# Design review: a helical minibinder for a t-SNARE coiled-coil homology protein

The starting design was a 92-residue minibinder that laid its first and third helices along a helical stretch of the target, a t-SNARE coiled-coil homology domain-containing protein from a Verrucomicrobiales bacterium.

Target: MANENERLVKIESSLAHMEQLTEALNETVIEQDKTIRRLSQQVEQLTENLADTDMKSIKDNITKPPHYQ

Starting design: MSRIKKILKLFKRSFDSWEKIAVKLKKQAKEIGDDEKLKRLKKFIKLIKKLQKKVEDLAESADDSDSDDDVKEAEKIFDAFVEPFEELLELV

The predicted pose of the binder on its target:
């Protein structure tokens, strides 16, 4: 009875510590989400820029002048 | 309410919270294409769901005496989570 109570108190104390760490983890995960979203937007913009560059390269190709281009 | 039932409620609250963190991390890993992290998080989520079931089962079967058998089962559930929790910290 006293032994079991002490074992349960030890578990409870460990859980409380883990829950304090959990609050810090949640804050970190929120910041990671912001970073991922920002990077995803930068990649999408870069991808659009590359597509535009490919289209410009096609227009600048003069190997067949009357049609091309 | 007995002490073991109070602790099982804490287990439920904590495991639910950690599952939510792992689900968020899994979504992030998928978005950035980190397949190793994705595999580890899927494994973690399976484990935590197994432990949530064990908590529920013990909460249904435990009496108010805080018996040695019930405390041993609670200790087994907690001990099974220690290494996975350390891994969760590494995955953040």
């Amino acid at each position: 009875m006293a032994n079991e109570n002490e074992r349960l108190v030890k578990i409870e104390s460990s859980l409380a510590h883990m829950e304090q760490l959990t609050e810090a983890l949640n804050e970190t995960v929120i910041e990671q989400d912001k970073t991922i979203r920002r990077l995803s937007q930068q990649v999408e913009q870069l991808t659009e820029n590359l597509a535009d560059t490919d289209m410009k390269s096609i227009k600048d190709n003069i190997t067949k002048p009357p049609h091309y281009q | 309410m007995s002490r073991i039932k109070k602790i099982l409620k804490l287990f439920k609250r904590s495991f639910d919270s950690w599952e939510k963190i792992a689900v968020k991390l899994k979504k992030q890993a998928k978005e950035i294409g980190d397949d190793e992290k994705l595999k580890r998080l899927k494994k973690f989520i399976k484990l935590i769901k197994k432990l949530q079931k064990k908590v529920e089962d013990l909460a249904e079967s435990a009496d108010d005496s805080d018996s040695d058998d019930d405390v041993k089962e609670a200790e087994k559930i907690f001990d099974a989570f220690v290494e996975p929790f350390e891994e969760l910290l590494e995955l953040v």

Binder F11, W18, F78, F85 and L89 covered a hydrophobic stripe formed by target I11, L15, M18, L21 and L25. Alongside it, binder R3 and R13 paired with target E12 and E19, while binder D68 and E75 paired with target R7. All structures and binding changes described here were computed, not measured.

## Trial 1: R3->K, I7->S, L10->E

Mutating the binder's first helix with R3->K, I7->S and L10->E reduced predicted binding. K3 kept a hydrogen bond to target N5 but lost the arginine's salt bridge to target E12. S7 hydrogen-bonded to that glutamate, while E10 put a like charge beside it, and neither K3 nor S7 reached target L8. Repulsion and lost hydrophobic cover may both have contributed.

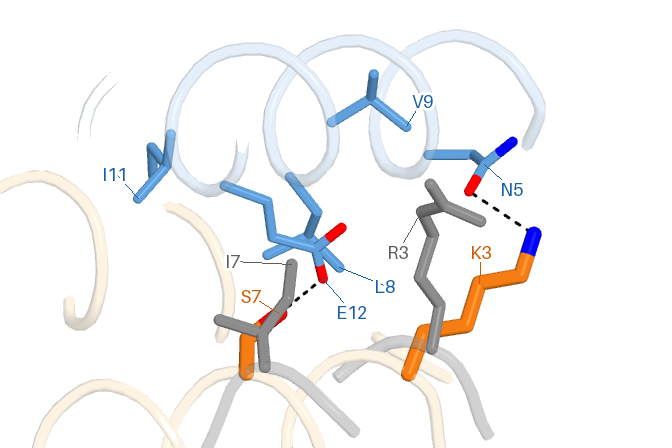
R3->K and I7->S are shown with old side chains in gray and new ones in orange, near target N5, L8 and E12 in blue. Throughout, dashed lines are the polar contacts of just the one model drawn; a bond that most other predictions lack is treated as absent in the text.

## Trial 2: K24->R

Predicted binding was essentially unchanged by K24->R. The arginine still lay against target V29 and added a salt bridge to target D33, perhaps too exposed to water to matter. The starting sequence remained the working design.

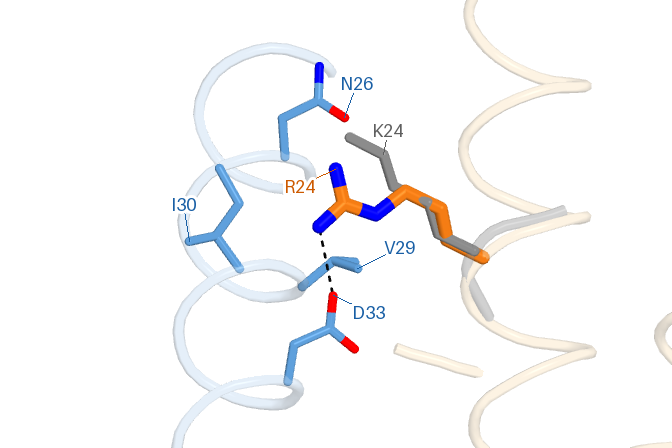
K24->R is shown beside target N26, V29 and D33.

## Trial 3: V71->L

V71->L, in the third helix, improved predicted binding and entered the working design. Leucine touched the same target residues as valine: E4, R7 and L8. Elsewhere, binder L10 and F81 gained contact with target L15, and binder L88 with target L25, while binder E75 stopped resting against target R7 and I11. The longer side chain, which also suits a helix better, may have settled the binder more closely along the stripe.

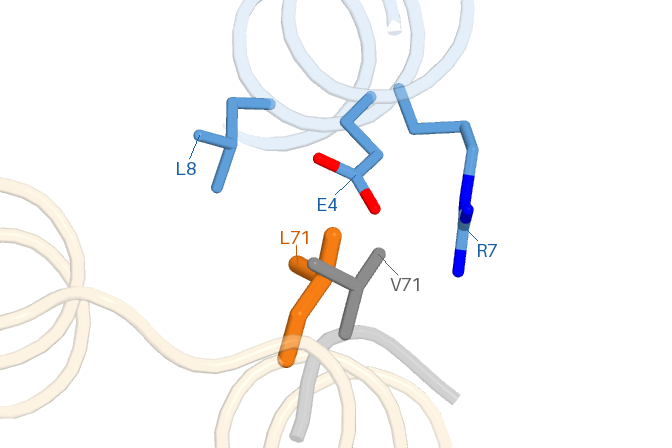
V71->L is shown facing target E4, R7 and L8.

## Trial 4: S14->L, F78->H, F85->L

Together, S14->L, F78->H and F85->L had a positive predicted effect, and all three were carried forward. Binder S14 had only grazed target L15 in the working design, whereas L14 sat against target M18. H78 gave up the phenylalanine's contacts with target L15 and M18, but kept target I11 and S14 and hydrogen-bonded to that serine. L85 retained target M18 and released target L21, which binder L89 picked up.

Binder W18 also lost contact with target M18, so the cover over this methionine was broadly rearranged. A better fit there and the new hydrogen bond are plausible explanations, but no mutation was tested alone.

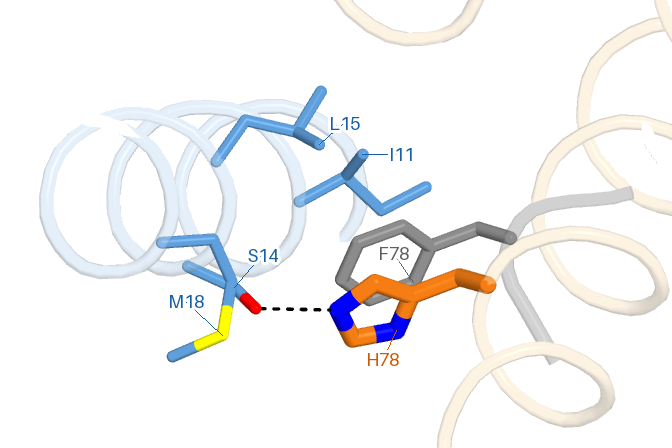
F78->H is shown among target I11, S14, L15 and M18.

## Trial 5: S67->P

The loop mutation S67->P left predicted binding about the same and was not kept. Neither residue made lasting contact with the target, which probably explains the tolerance for a rigid proline.

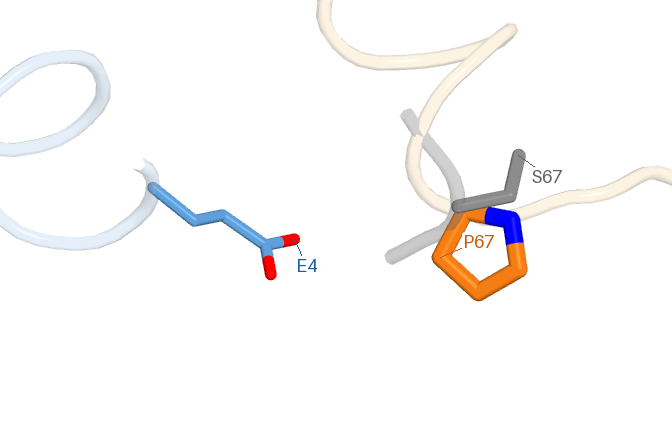
S67->P is shown with target E4.

## Trial 6: L14->K, E31->K, D68->P

The predicted effect of L14->K, E31->K and D68->P was negative. K14 preserved contact with target M18 and gained a salt bridge to target E19. However, K31 exchanged a salt bridge with target R37 for contact with target I36, and P68 lost the aspartate's pairing with target R7. The lost charge pairs may have outweighed the new one.

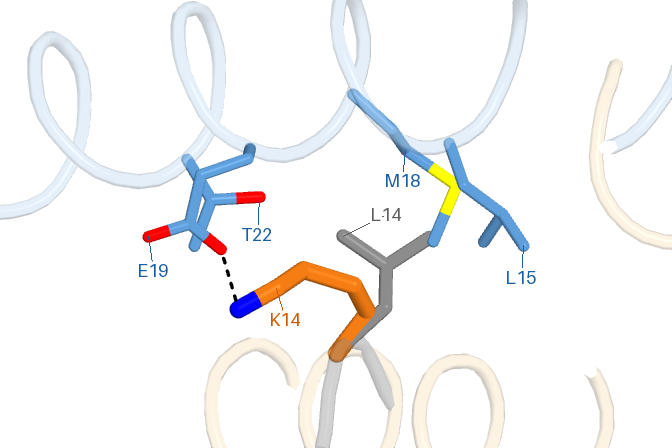
L14->K is shown near target L15, M18 and E19.

## Trial 7: R3->L, I7->F, L14->V

Predicted binding was greatly reduced by R3->L, I7->F and L14->V. L3 still touched target L8 but could not replace the arginine's polar bonds to target N5 and E12. F7 added contact with target L8, and V14 with target E19. Meanwhile, binder F11 lost target I11, and binder D68 and L71 both lost target R7. The added hydrophobic surface seems to have come with a poorer fit at this end.

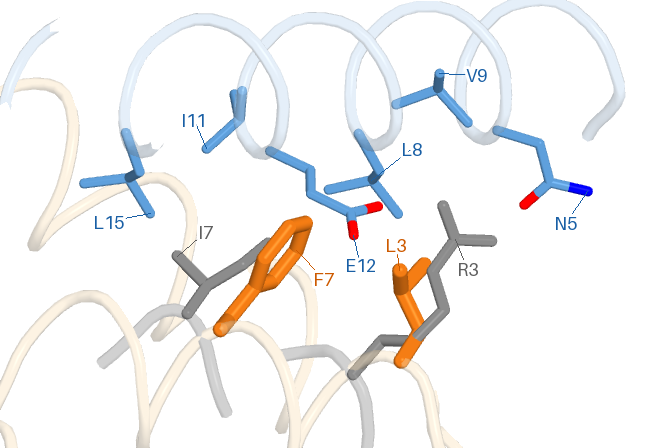
I7->F and R3->L are shown beside target N5, L8, I11 and E12.

## Trial 8: D79->E

With D79->E, predicted binding was effectively unchanged, and aspartate stayed. Although this position lay on the third helix, neither acid engaged the target steadily.

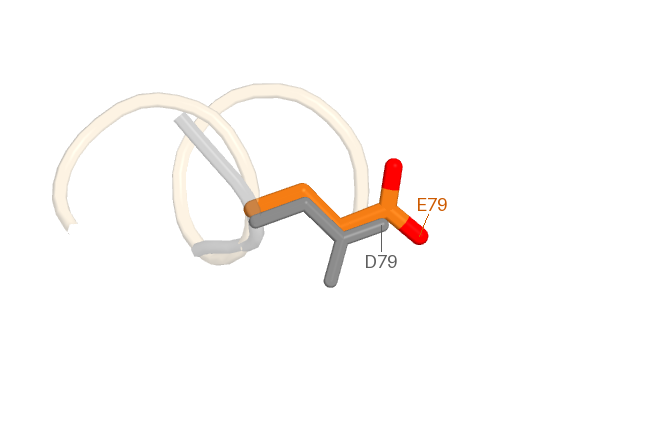
D79->E is shown with no target residue close enough to draw.

## Trial 9: Q28->L

Q28->L had a neutral predicted effect and was not adopted. Glutamine had hydrogen-bonded to the backbone of target V29 and touched target I36. Leucine lost that bond but lay against target Q32, D33 and I36, apparently an even trade.

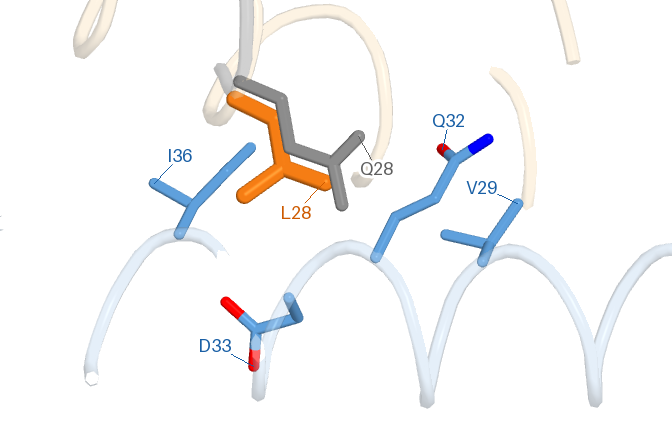
Q28->L is shown with target V29, Q32, D33 and I36.

## Trial 10: L10->Q, S17->Q, K24->S

Combining L10->Q, S17->Q and K24->S made little difference to predicted binding, so the working design stood. Q10 maintained contact with target L15, and Q17 reached target T22 more fully than serine had. S24 lost a hydrogen bond to target N26 and most contact with target V29. These changes may have cancelled, or each may have mattered little.

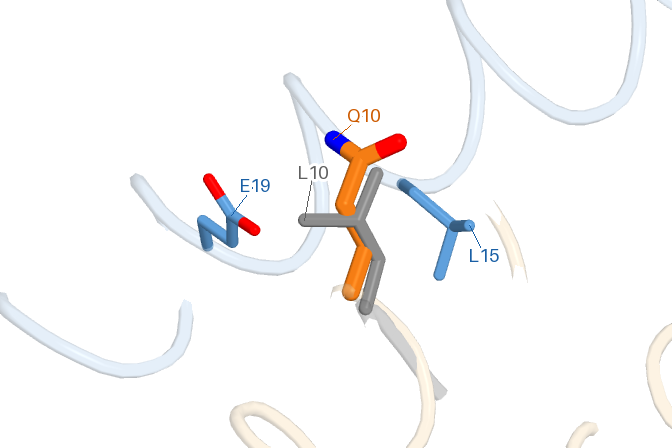
L10->Q is shown near target L15 and E19.

## Trial 11: Q28->Y, L71->D, E75->Y

Q28->Y, L71->D and E75->Y jointly reduced predicted binding. Y28 hydrogen-bonded to target D33 in place of the V29 backbone. D71 brought a negative charge near target E4, while Y75 spread over target R7, L8 and I11 without the former salt bridge. Binder D68 also lost its pairing with target R7. Poorer charge matching around these target residues is a likely cause, though it was not isolated.

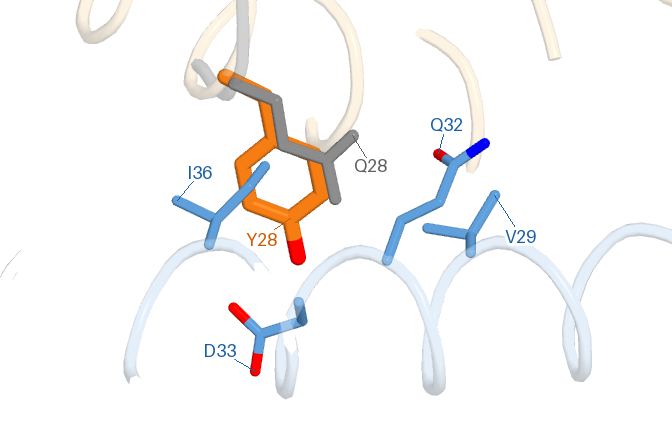
Q28->Y is shown beside target V29, Q32, D33 and I36.

## Trial 12: E31->F, Q52->K, D68->E

Predicted binding held roughly level with E31->F, Q52->K and D68->E, and none was retained. F31 traded the salt bridge to target R37 for contacts with target I36 and S40. Binder position 52 stayed out of the interface, and E68 preserved the pairing with target R7. The bridge to R37 therefore appeared replaceable.

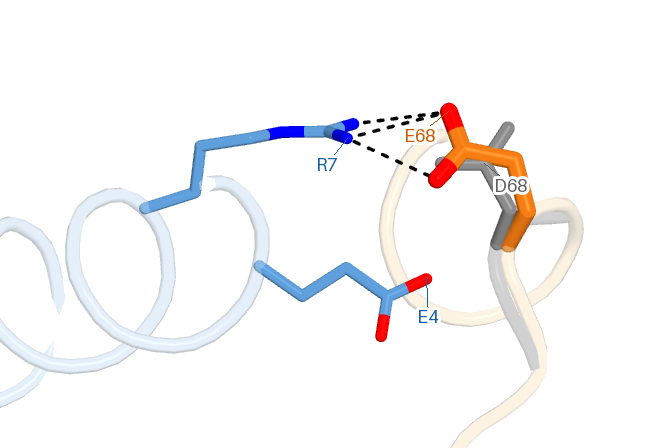
D68->E is shown with target E4 and R7.

## Trial 13: F81->D

F81->D left predicted binding essentially unchanged and was not kept. Aspartate still touched target M18, while binder L85 gained contact with target L21. Tolerance of a charge suggests that this position lay at the rim of the interface.

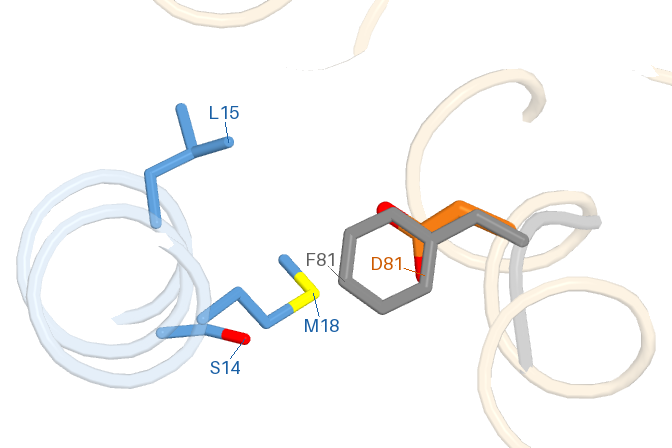
F81->D is shown near target S14, L15 and M18.

## Trial 14: F81->A

The predicted effect of F81->A was neutral, and phenylalanine remained. Alanine no longer reached target M18, and binder L85 again picked up target L21. The ring seemed dispensable, possibly because its neighbours adjusted.

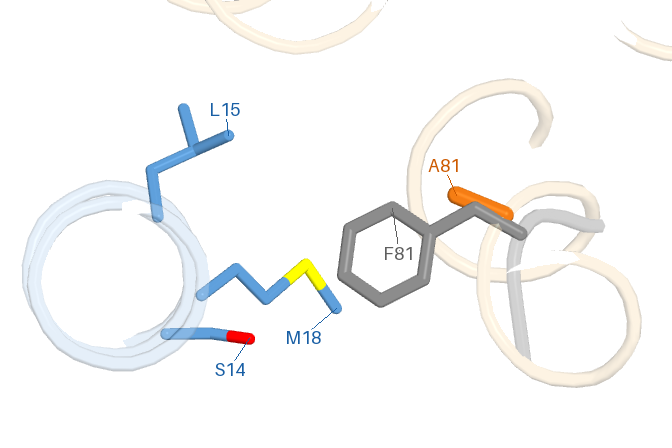
F81->A is shown with target S14, L15 and M18.

## Trial 15: I21->R

I21->R had a strongly negative predicted effect. Arginine kept the contacts with target L25 and N26 and added a hydrogen bond to the latter, while distant binder F11 lost target I11. The local contacts do not explain so large a drop. Partly burying a charge beside the hydrophobic stripe is one possible cost.

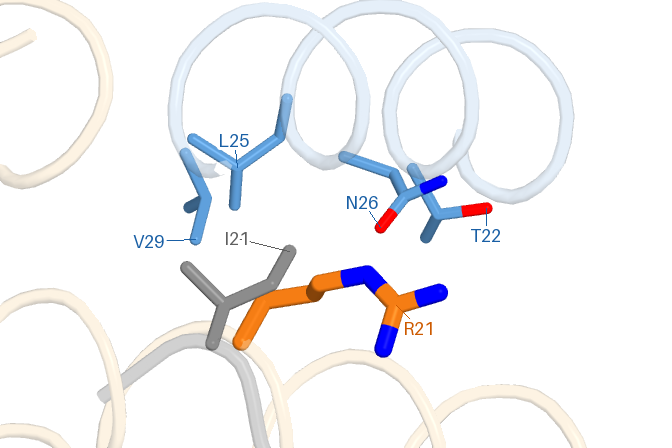
I21->R is shown among target T22, L25, N26 and V29.

## Trial 16: F11->E, L14->F, K72->V

F11->E, L14->F and K72->V sharply reduced predicted binding. E11 lost target I11 and placed an acid against target L15. The bulkier F14 spanned target L15, M18 and E19, while binder position 72 only brushed target R7 before and after. Farther along, binder Q28 lost its backbone hydrogen bond to target V29. Charge on the stripe is the likeliest cause, although crowding by F14 may have contributed.

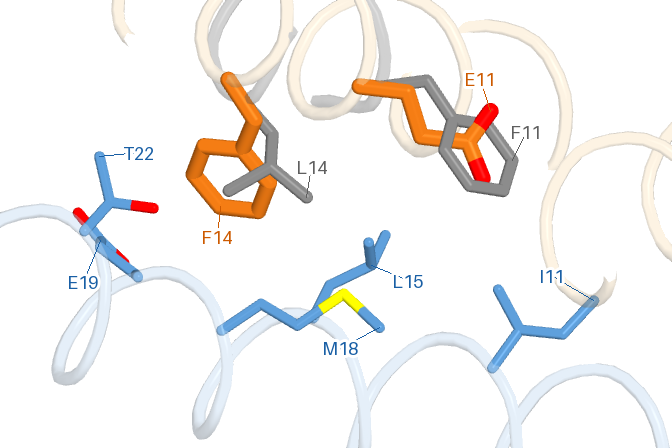
L14->F and F11->E are shown beside target I11, L15, M18 and E19.

## Trial 17: Q28->R

Predicted binding was about the same after Q28->R, so glutamine stayed. Arginine kept contact with target I36 and replaced the bond to target V29 with a hydrogen bond to target Q32 and a salt bridge to target D33. As with K24->R, pairing with this aspartate brought no evident benefit.

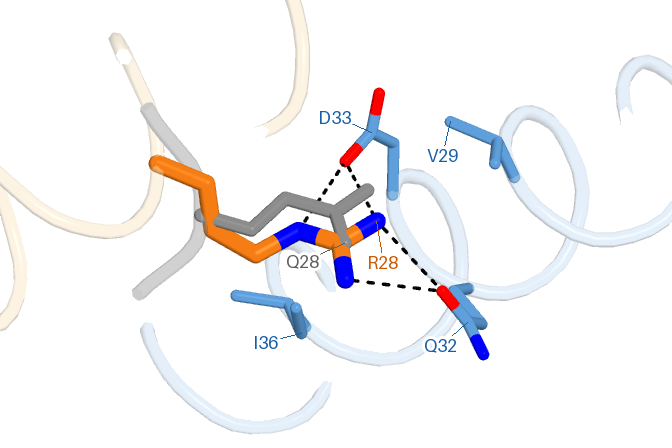
Q28->R is shown near target V29, Q32, D33 and I36.

## The final design: S14->L, V71->L, F78->H, F85->L

The best design carried the mutations from trials 3 and 4. Its predicted binding was greatly improved over the start, and its interface was modelled with confidence.

Final design: MSRIKKILKLFKRLFDSWEKIAVKLKKQAKEIGDDEKLKRLKKFIKLIKKLQKKVEDLAESADDSDSDDDLKEAEKIHDAFVEPLEELLELV

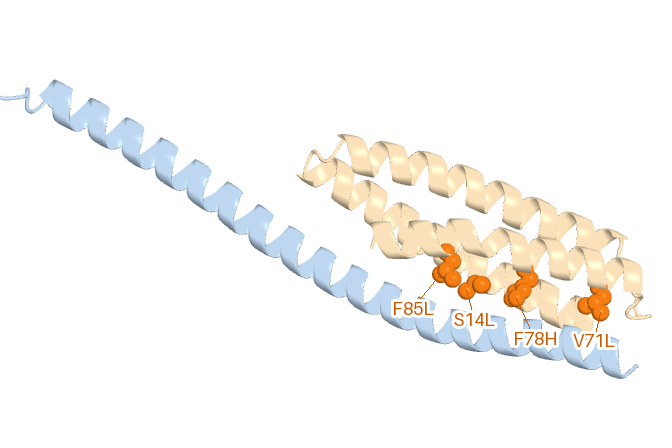
The final complex is shown with the target in pale blue, the binder in pale orange and the mutated side chains as orange spheres.

## What the target wants from a binder

The predictions favored hydrophobic cover along the target from L8 to V29, supplied by binder I7, F11, L14, I21, L25, L71, L85, L88, L89 and V92. Leucine at binder position 71 was the only gain traced to a single mutation. Leucines at 14 and 85, against target M18, were favored as a set with H78, a hydrogen-bond partner for target S14.

Beside the stripe, the predictions favored keeping binder R3 opposite target N5 and E12, and acids at binder positions 68 and 75 opposite target R7, although that evidence came from combined mutations. Binder positions 24, 28 and 81 tolerated varied side chains, and salt bridges to target D33 earned no predicted gain.

The clearest thing to avoid was arginine at binder position 21. Acids at binder positions 10, 11 and 71 were also suspect, each appearing in a combination that reduced predicted binding. Every large predicted loss separated binder F11 from target I11, so that contact deserves checking even after a distant mutation.